The target is a HicB-like antitoxin domain-containing protein.

Target sequence: MQRIIKAEIYFDGESYCARTLDIDVFTQGKTLDEVIKNLKEAVALHLEDEVGYGLQGQSSILAMMEVAV

Starting antibody Fv, numbered sequentially along each chain: VH: QVQLVESGGGVVRPGRSLRLSCAASGFVINRFNMNWVRQAPGKGLEWVAYIRRGDGETYYRDSVKGRFTISRDDSKNTLYLQMNSLRTEDTAVYYCARERRFLIARDNEYYIMDVWGLGTTVTVSS VL: DIVMTQSPLSLSVTPGEPASISCRSSQSLLREHGLYFLDWYLQKPGHSPQLLIYLNSVQRSGVPDRFSGSGSGTEYTLKISRVEAEDVGVYYCMQNLELSRTFGQGTKLEIK

Here is the predicted structure of the unmutated complex.
Amino acid sequence: MQRIIKAEIYFDGESYCARTLDIDVFTQGKTLDEVIKNLKEAVALHLEDEVGYGLQGQSSILAMMEVAV
Amino acid sequence: QVQLVESGGGVVRPGRSLRLSCAASGFVINRFNMNWVRQAPGKGLEWVAYIRRGDGETYYRDSVKGRFTISRDDSKNTLYLQMNSLRTEDTAVYYCARERRFLIARDNEYYIMDVWGLGTTVTVSS
Amino acid sequence: DIVMTQSPLSLSVTPGEPASISCRSSQSLLREHGLYFLDWYLQKPGHSPQLLIYLNSVQRSGVPDRFSGSGSGTEYTLKISRVEAEDVGVYYCMQNLELSRTFGQGTKLEIK
Repeated sequence: MQRIIKAEIYFDGESYCARTLDIDVFTQGKTLDEVIKNLKEAVALHLEDEVGYGLQGQSSILAMMEVAV
Repeated sequence: QVQLVESGGGVVRPGRSLRLSCAASGFVINRFNMNWVRQAPGKGLEWVAYIRRGDGETYYRDSVKGRFTISRDDSKNTLYLQMNSLRTEDTAVYYCARERRFLIARDNEYYIMDVWGLGTTVTVSS
Repeated sequence: DIVMTQSPLSLSVTPGEPASISCRSSQSLLREHGLYFLDWYLQKPGHSPQLLIYLNSVQRSGVPDRFSGSGSGTEYTLKISRVEAEDVGVYYCMQNLELSRTFGQGTKLEIK
């Protein structure tokens, strides 16, 4: 069974920020690539701390990003 | 699923001791930082003590240093607060609280108290 | 210790109206660029505290969007855009910069 972790990514004027909506994860990066990497690591850490979760199927991140036009 | 249940509170005279327990279920206690936070009747929240995940290093608020000892028993998945030389100002509801960590940057961690117990009441009176 | 000072200590609000709670720290809570190590808690009557906002501005999962945090330096604000009956309780700010955490005195929110 696959779990989808919803997240949003935004630029706060200084850093790219990522927060998850359904679990408590927040991280930052200097570039978009960096914040995505950090988000993956932070979510993986969160999931490892859940009892029994690491014995289930794969998880993925579905992220939304606000981009000014 | 994740739960913290405190016990061991009671009414005692000044100078006596009590041991509080906090039973954890749904997670492995030594993978998380753990805290005791107290609240005197009609008053605000006051952090008391902290034990670090893994190595179990401890930290205390100044007013309880030398009198209180935070500890945990990993085999019982239980946090403890040994309270010696109790004073009337130690009267409070005592909460245990779990800290969950996350990486806010590559080399930077933040901790939030994401799970709290229901509290156990300690009354110290003559 | 870092001293946290809240104002007001009591607040009475008509349902549907906004509310604002201030918290001042005795020193800056800045640790990283734009990140302030301040958390907000709500203690509903008869309940243990629950985390609402962490890192000054990040909503905990499941917390309604009407709750927002902002501020910088030594001054921080929790705003509730439209107060509802379930928002009643005591709000605490807490500095999370030092291991010896300290809370504000609390702000009691009541419905008019």

All structures and effects on binding described here come from computer predictions, not laboratory measurements.

## Trial 1

Is VL Tyr54→Phe/Ser61→Asp harmful or helpful? Very harmful, according to the prediction, so the starting design remains the template. VL Tyr54 originally rests against target Phe26, while VL Ser61 contacts target Asp22 and Ile23 and hydrogen-bonds to Asp24. The variant cannot be placed reliably. An aspartate beside two target acids could be repelled, though losing the tyrosine hydroxyl may also matter.

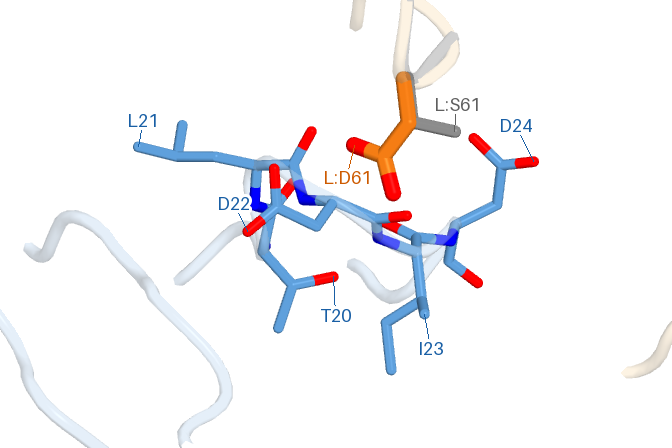
VL Ser61→Asp laid onto the template's pose beside target residues Thr20 to Asp24, with the old side chain gray, the new one orange and the target's residues blue. In every panel, a dashed line is a polar contact in that particular model; some don't hold up in repeat predictions, and the text doesn't count them.

## Trial 2

What happens to binding if we go with VH Arg101→Tyr/Phe102→Arg? It is predicted to weaken. In the template, these CDR-H3 residues lie against target Leu45 and Phe26, respectively. Either contact could be disturbed, but the variant has no trustworthy pose to confirm that.

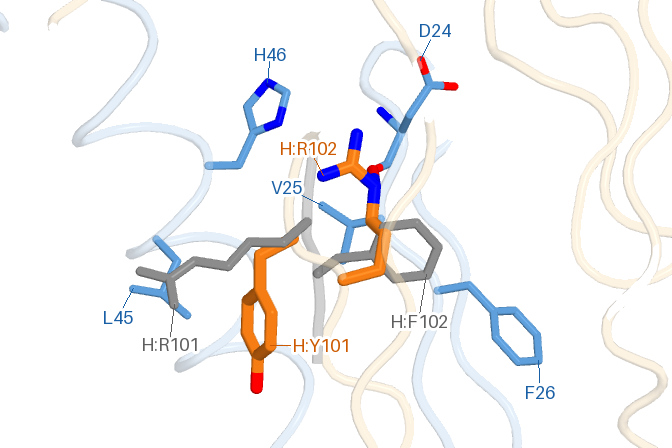
VH Arg101→Tyr/Phe102→Arg with target Asp24, Val25, Phe26, Leu45 and His46.

## Trial 3

Would you expect VH Phe102→Gln/VL Ser61→Lys to help this binder engage the target? Yes, it is expected to help, and the variant becomes the template. VH Gln102 trades ring contact with target Phe26 for hydrogen bonds to the backbone of Asp24 and Phe26. VL Lys61 loses serine's side-chain bond to target Asp24, but keeps the main-chain one and lies along Asp22, Ile23 and Asp24. Its positive charge plausibly suits this acidic loop, although either mutation could drive the gain.

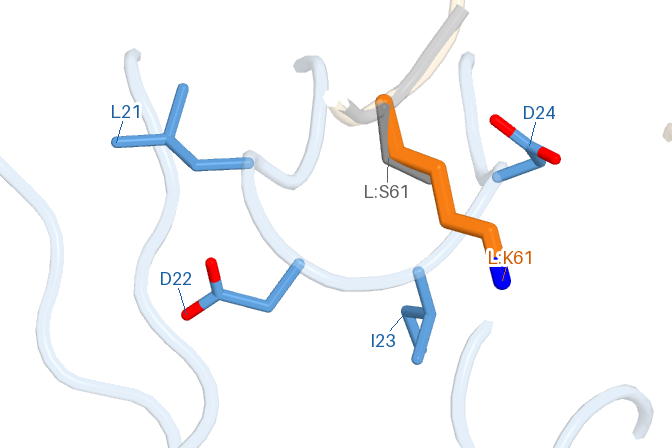
VL Ser61→Lys with target Leu21, Asp22, Ile23 and Asp24.

## Trial 4

Does binding rise after VH Gly26→Ile/Arg101→Trp? No, predicted binding falls. VH Ile26 loses glycine's faint contact with target Val51. VH Trp101 meets target Leu45 just as arginine did, so the contacts explain little; lost charge or added bulk may be responsible.

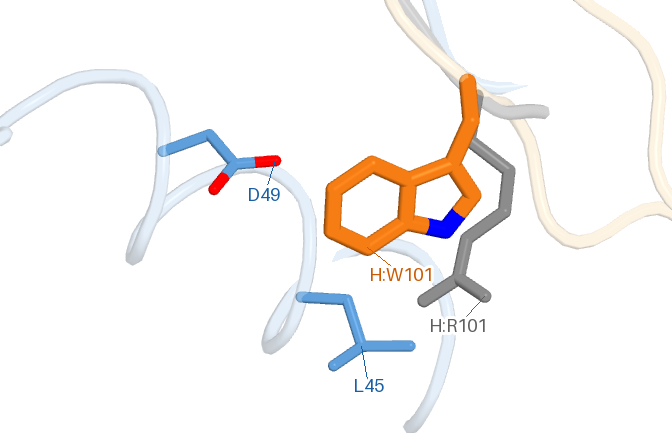
VH Arg101→Trp with target Leu45 and Asp49.

## Trial 5

Is VH Ile104→Asn/VL His33→Tyr harmful or helpful? Harmful, as modelled. VH Ile104 sits against target Phe26 and bonds through its backbone to Thr27 and Gln28. Asparagine instead contacts target Leu45, and neighbouring VH Leu103 loses its bond to Thr27, suggesting that CDR-H3 shifts. A new backbone bond from VL Tyr33 to target Gln28 apparently cannot compensate.

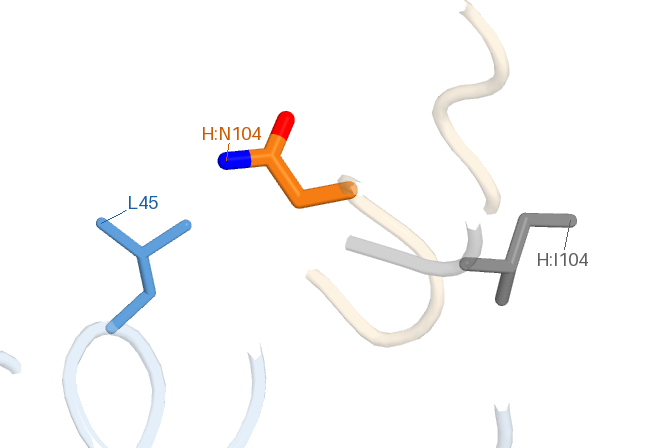
VH Ile104→Asn with target Leu45, the old binder laid onto the new pose.

## Trial 6

What happens to binding with VH Arg101→Gly/VL Leu35→Asp? Predicted binding gets much weaker. Glycine gives up the contact with target Leu45 and may loosen CDR-H3. VL Leu35 covered target Phe26 and Gln28, whereas aspartate only hydrogen-bonds to Gln28. VH Asp114 also ends up near target Asp24, where the two acids may repel.

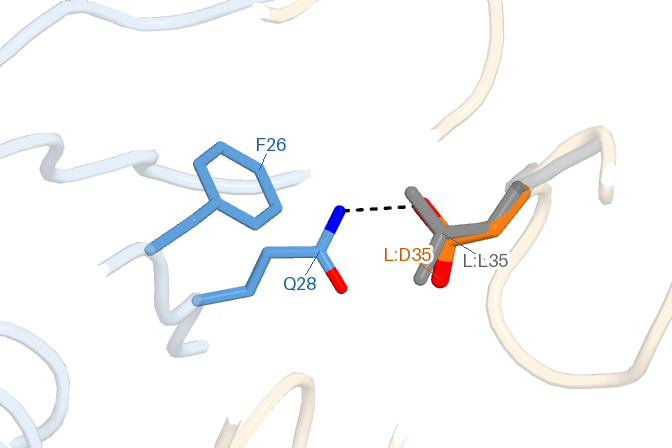
VL Leu35→Asp with target Phe26 and Gln28.

## Trial 7

Would you expect VH Gln102→Tyr/VL His33→Arg to help engagement? No, it is predicted to hinder it severely. VH Tyr102 contacts target Asp24 and Val25 and still bonds to the Asp24 backbone, but no longer to that of Phe26. VL Tyr54 also loses target Phe26, perhaps displaced by the added ring. VL Arg33, like histidine, only grazes the target.

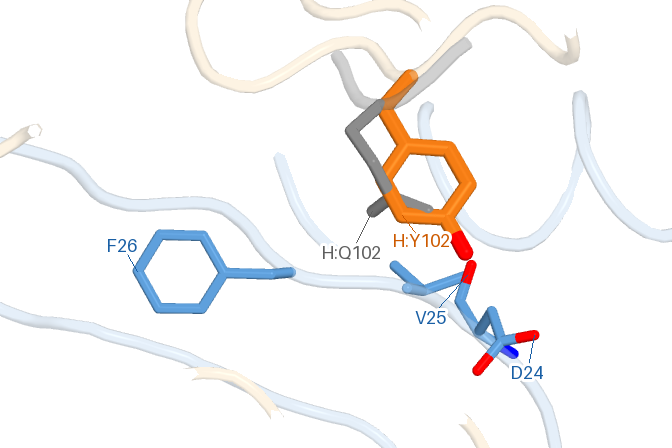
VH Gln102→Tyr with target Asp24, Val25 and Phe26.

## Trial 8

Does binding rise after VH Arg101→Lys/VL Lys61→Asn? No, it falls sharply in the prediction. VH Lys101 preserves both the charge and the contact with target Leu45. VL Asn61 keeps its backbone bond to target Asp24, but leans on Leu21 and Ile23 rather than the two aspartates. Removing a positive charge from beside those acids is a plausible cost.

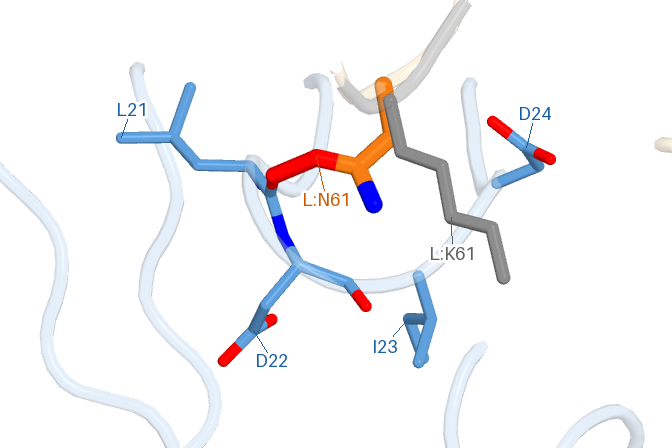
VL Lys61→Asn with target Leu21, Asp22, Ile23 and Asp24.

## Trial 9

Is VH Leu103→Arg/Arg106→Pro harmful or helpful? Helpful, the prediction suggests, and both mutations enter the template. VH Arg103 reaches target Leu45. VH Pro106 brushes target Asn38 and Glu41 and removes a positive charge near Lys37, probably easing repulsion. VH positions 103 and 104 lose their backbone bonds to target Thr27, but Ile104 now rests against that residue, and the VL His33 backbone bonds to target Gln28.

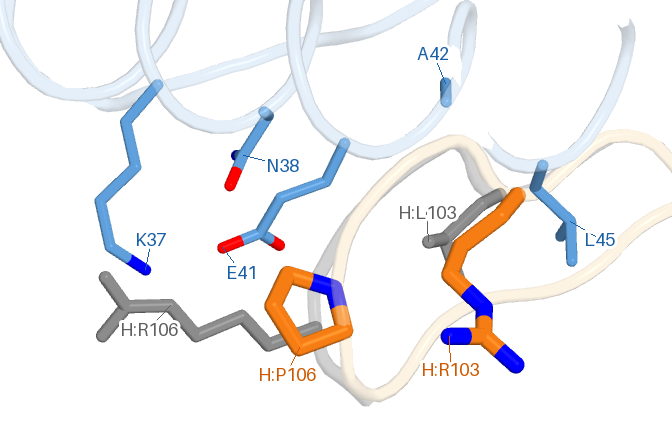
VH Leu103→Arg/Arg106→Pro with target Lys37, Asn38, Glu41, Ala42 and Leu45.

## Trial 10

What happens if we go with VH Arg100→Lys/VL Leu35→Gln? Predicted binding is roughly unchanged, so the template stays. VH Lys100 remains against target His46 but moves its hydrogen bond from there to the Asp24 backbone. VL Gln35 exchanges packing against target Phe26 and Gln28 for a bond to Gln28. VH Ile104 gains contact with target Gln28, while VH Gln102 and VL His33 each lose a bond. The changes seem to cancel.

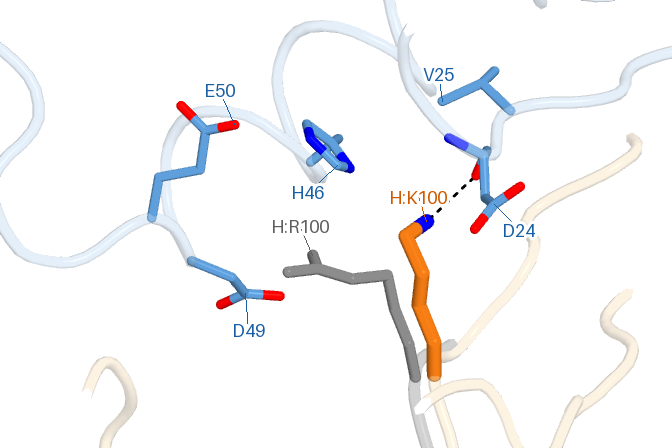
VH Arg100→Lys with target Asp24, Val25, His46, Asp49 and Glu50.

## Trial 11

Would you expect VL His33→Ile/Arg60→Asn to help engagement? No, modelled engagement is far poorer. VL Ile33 retains the backbone bond to target Gln28, but VL Asn60 hardly reaches target Asp24, with which arginine formed a salt bridge. VH Arg100 takes up a bridge to that acid and leaves target His46, while VH Gln102 loses its bond to target Phe26. This rearrangement appears to be a poor substitute.

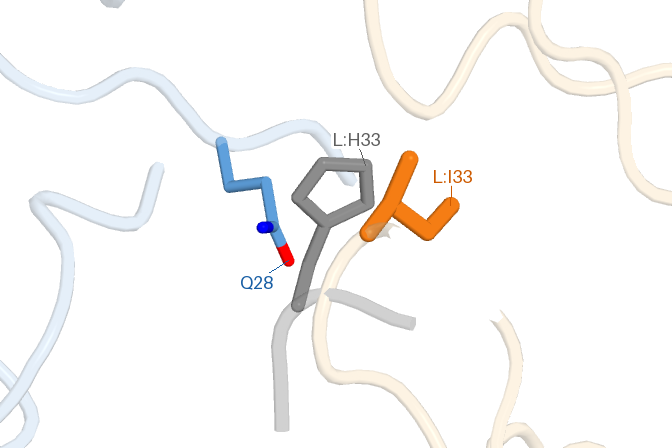
VL His33→Ile with target Gln28.

## Trial 12

Does binding rise after VH Arg103→Pro/VL Leu35→Phe? No, computed binding drops steeply. VH Pro103 keeps target Leu45 and adds Ala42 and Thr27, and VL Phe35 keeps leucine's partners. However, VH Ile104 loses packing against target Thr27, and VL His33 its bond to Gln28. These modest changes do not fully explain the drop.

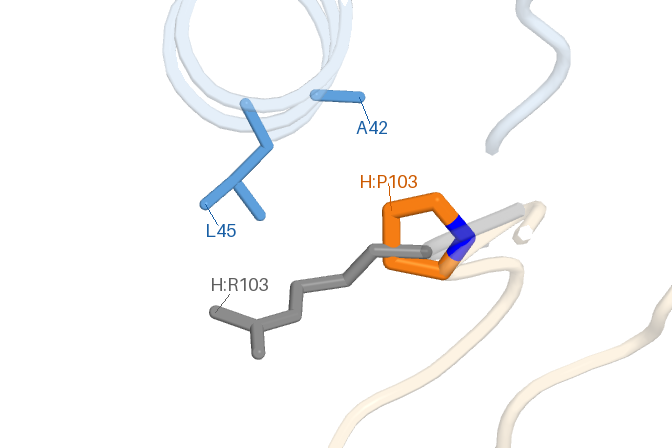
VH Arg103→Pro with target Ala42 and Leu45.

## Trial 13

Is VH Arg100→Leu/VL Gln59→Leu harmful or helpful? Helpful, as computed, and this becomes the template. VH Leu100 sits against target His46 without arginine's hydrogen bond, suggesting that nonpolar contact suffices. VL Leu59 forms a backbone bond to target Arg19, which glutamine only skimmed. VH Ile104 gains target Gln28, while VH Ile112 leaves Asp24. Neither mutation can be credited alone.

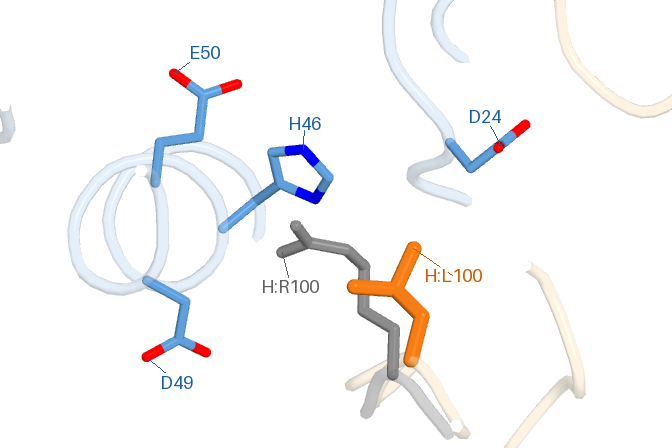
VH Arg100→Leu with target Asp24, His46, Asp49 and Glu50.

## Trial 14

What happens to binding with VL Val58→Lys/Arg60→Tyr? It is expected to become much weaker. In the template, VL Val58 nestles against target Arg19 and Phe26, and VL Arg60 pairs with Asp24. No dependable pose emerges for the variant, but lysine might repel target Arg19, and tyrosine cannot supply the salt bridge.

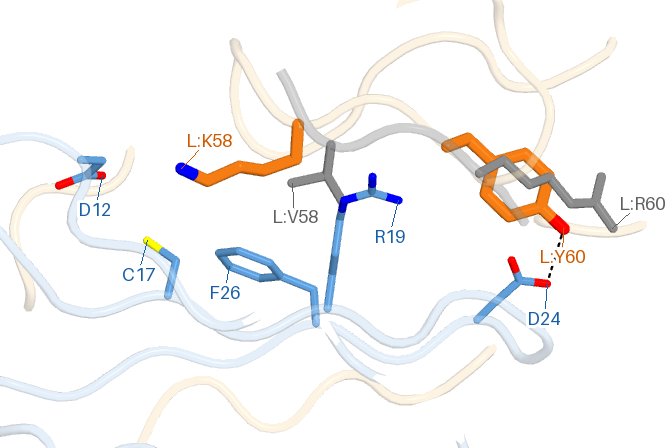
VL Val58→Lys/Arg60→Tyr with target Asp12, Cys17, Arg19, Asp24 and Phe26.

## Trial 15

Would you expect VH Arg103→Tyr/VL Arg60→Leu to help engagement? No, it is predicted to hinder it. VH Tyr103 keeps target Leu45 and adds Ala42, and both backbone bonds to Thr27 return. Yet VL Leu60 touches target Asp24 without a salt bridge, and VL Lys61 loses Asp22. Poorer pairing with the acidic loop may outweigh the gains.

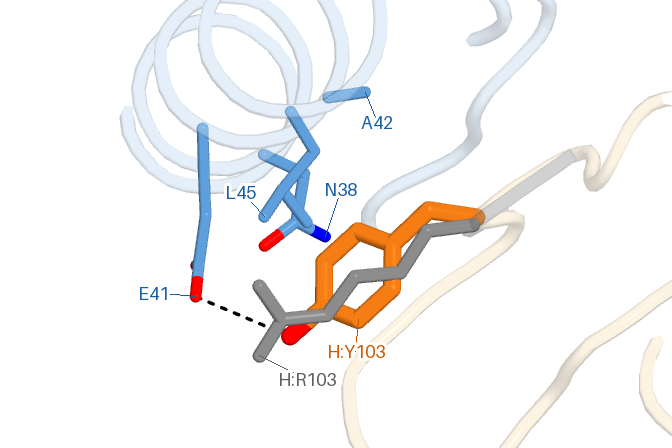
VH Arg103→Tyr with target Asn38, Glu41, Ala42 and Leu45.

## Trial 16

Does binding rise after VH Leu100→Thr/VL Lys61→Tyr? No, a large fall is predicted. The shorter VH Thr100 scarcely reaches target His46. VL Tyr61 spreads over target Leu21 through Asp24, but lacks lysine's charge and backbone bond to Asp24. VL His33 also loses its bond to target Gln28. Any of these losses could contribute.

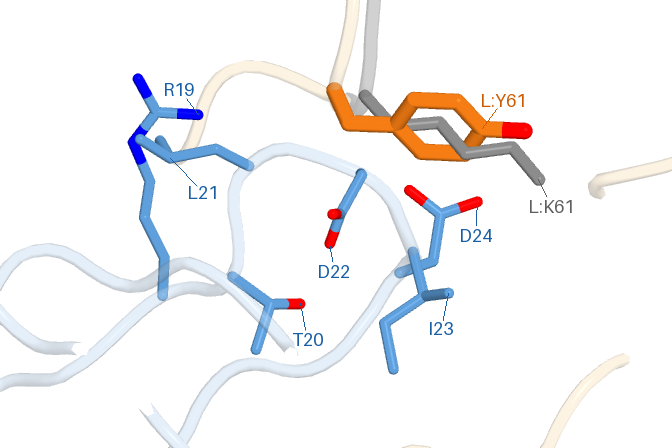
VL Lys61→Tyr with target residues Arg19 to Asp24.

## Trial 17

Is VH Phe32→Leu/VL Arg60→Phe harmful or helpful? Strongly harmful, by prediction. VH Leu32 maintains the contact with target Asp49, while VL Phe60 lies against Asp24 without balancing its charge. VL Val58 loses target Arg19, and VL His33 its bond to Gln28, although CDR-H3 regains backbone bonds to Thr27. The missing salt bridge is again a likely factor.

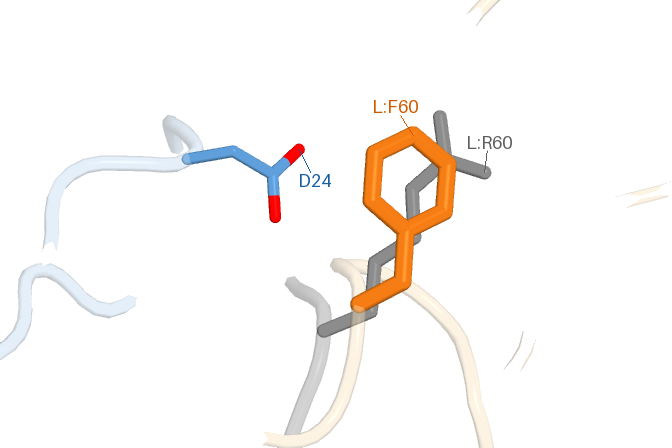
VL Arg60→Phe with target Asp24.

## The best design

The variant from trial 13 ranks highest and is predicted to bind far better than the start. It carries VH Arg100→Leu/Phe102→Gln/Leu103→Arg/Arg106→Pro and VL Gln59→Leu/Ser61→Lys.

Final sequence: VH: QVQLVESGGGVVRPGRSLRLSCAASGFVINRFNMNWVRQAPGKGLEWVAYIRRGDGETYYRDSVKGRFTISRDDSKNTLYLQMNSLRTEDTAVYYCARELRQRIAPDNEYYIMDVWGLGTTVTVSS VL: DIVMTQSPLSLSVTPGEPASISCRSSQSLLREHGLYFLDWYLQKPGHSPQLLIYLNSVLRKGVPDRFSGSGSGTEYTLKISRVEAEDVGVYYCMQNLELSRTFGQGTKLEIK

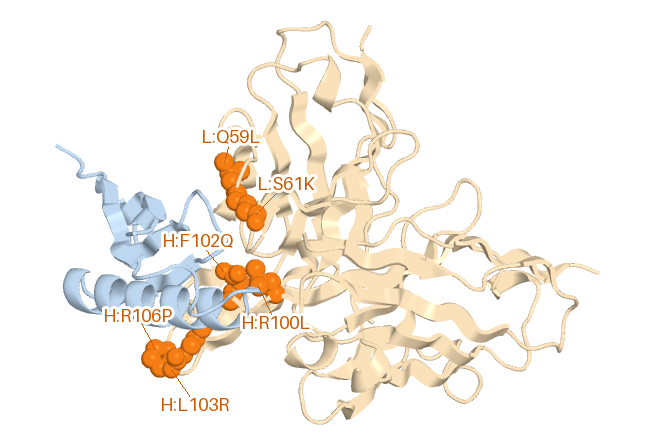
The final complex, with the target pale blue, the binder pale orange and side chains that differ from the start as orange spheres.

## What this target wants

Because mutations came in pairs, preferences at single positions are inferences. Most consistently, the predictions favor positive charge facing the target's Asp22 to Asp24 loop, supplied by VL Arg60 and Lys61. Around target Phe26, they favor nonpolar or aromatic contact from VH Ile104 and VL Leu35, Tyr54, Leu55 and Val58, although glutamine at VL 35 is tolerated in one pairing. The amide of VH Gln102 bonds to the target's backbone, while the main chains of VH Ile104 and VL His33 hold target Gln28, and that of VL Leu59 holds Arg19.

Along the target's helix, the favored design sets VH Leu100 against His46, VH Arg103 against Leu45, and VH Arg31 and Phe32 against Asp49, with uncharged proline at VH 106. VH Arg101 seems worth keeping, since every variant replacing it ranks lower.

The predictions argue against removing the charge at VL 60 or 61, placing aspartate at VL 35 or 61, putting an aromatic ring at VH 102, or bringing positive side chains near target Arg19 or Lys37.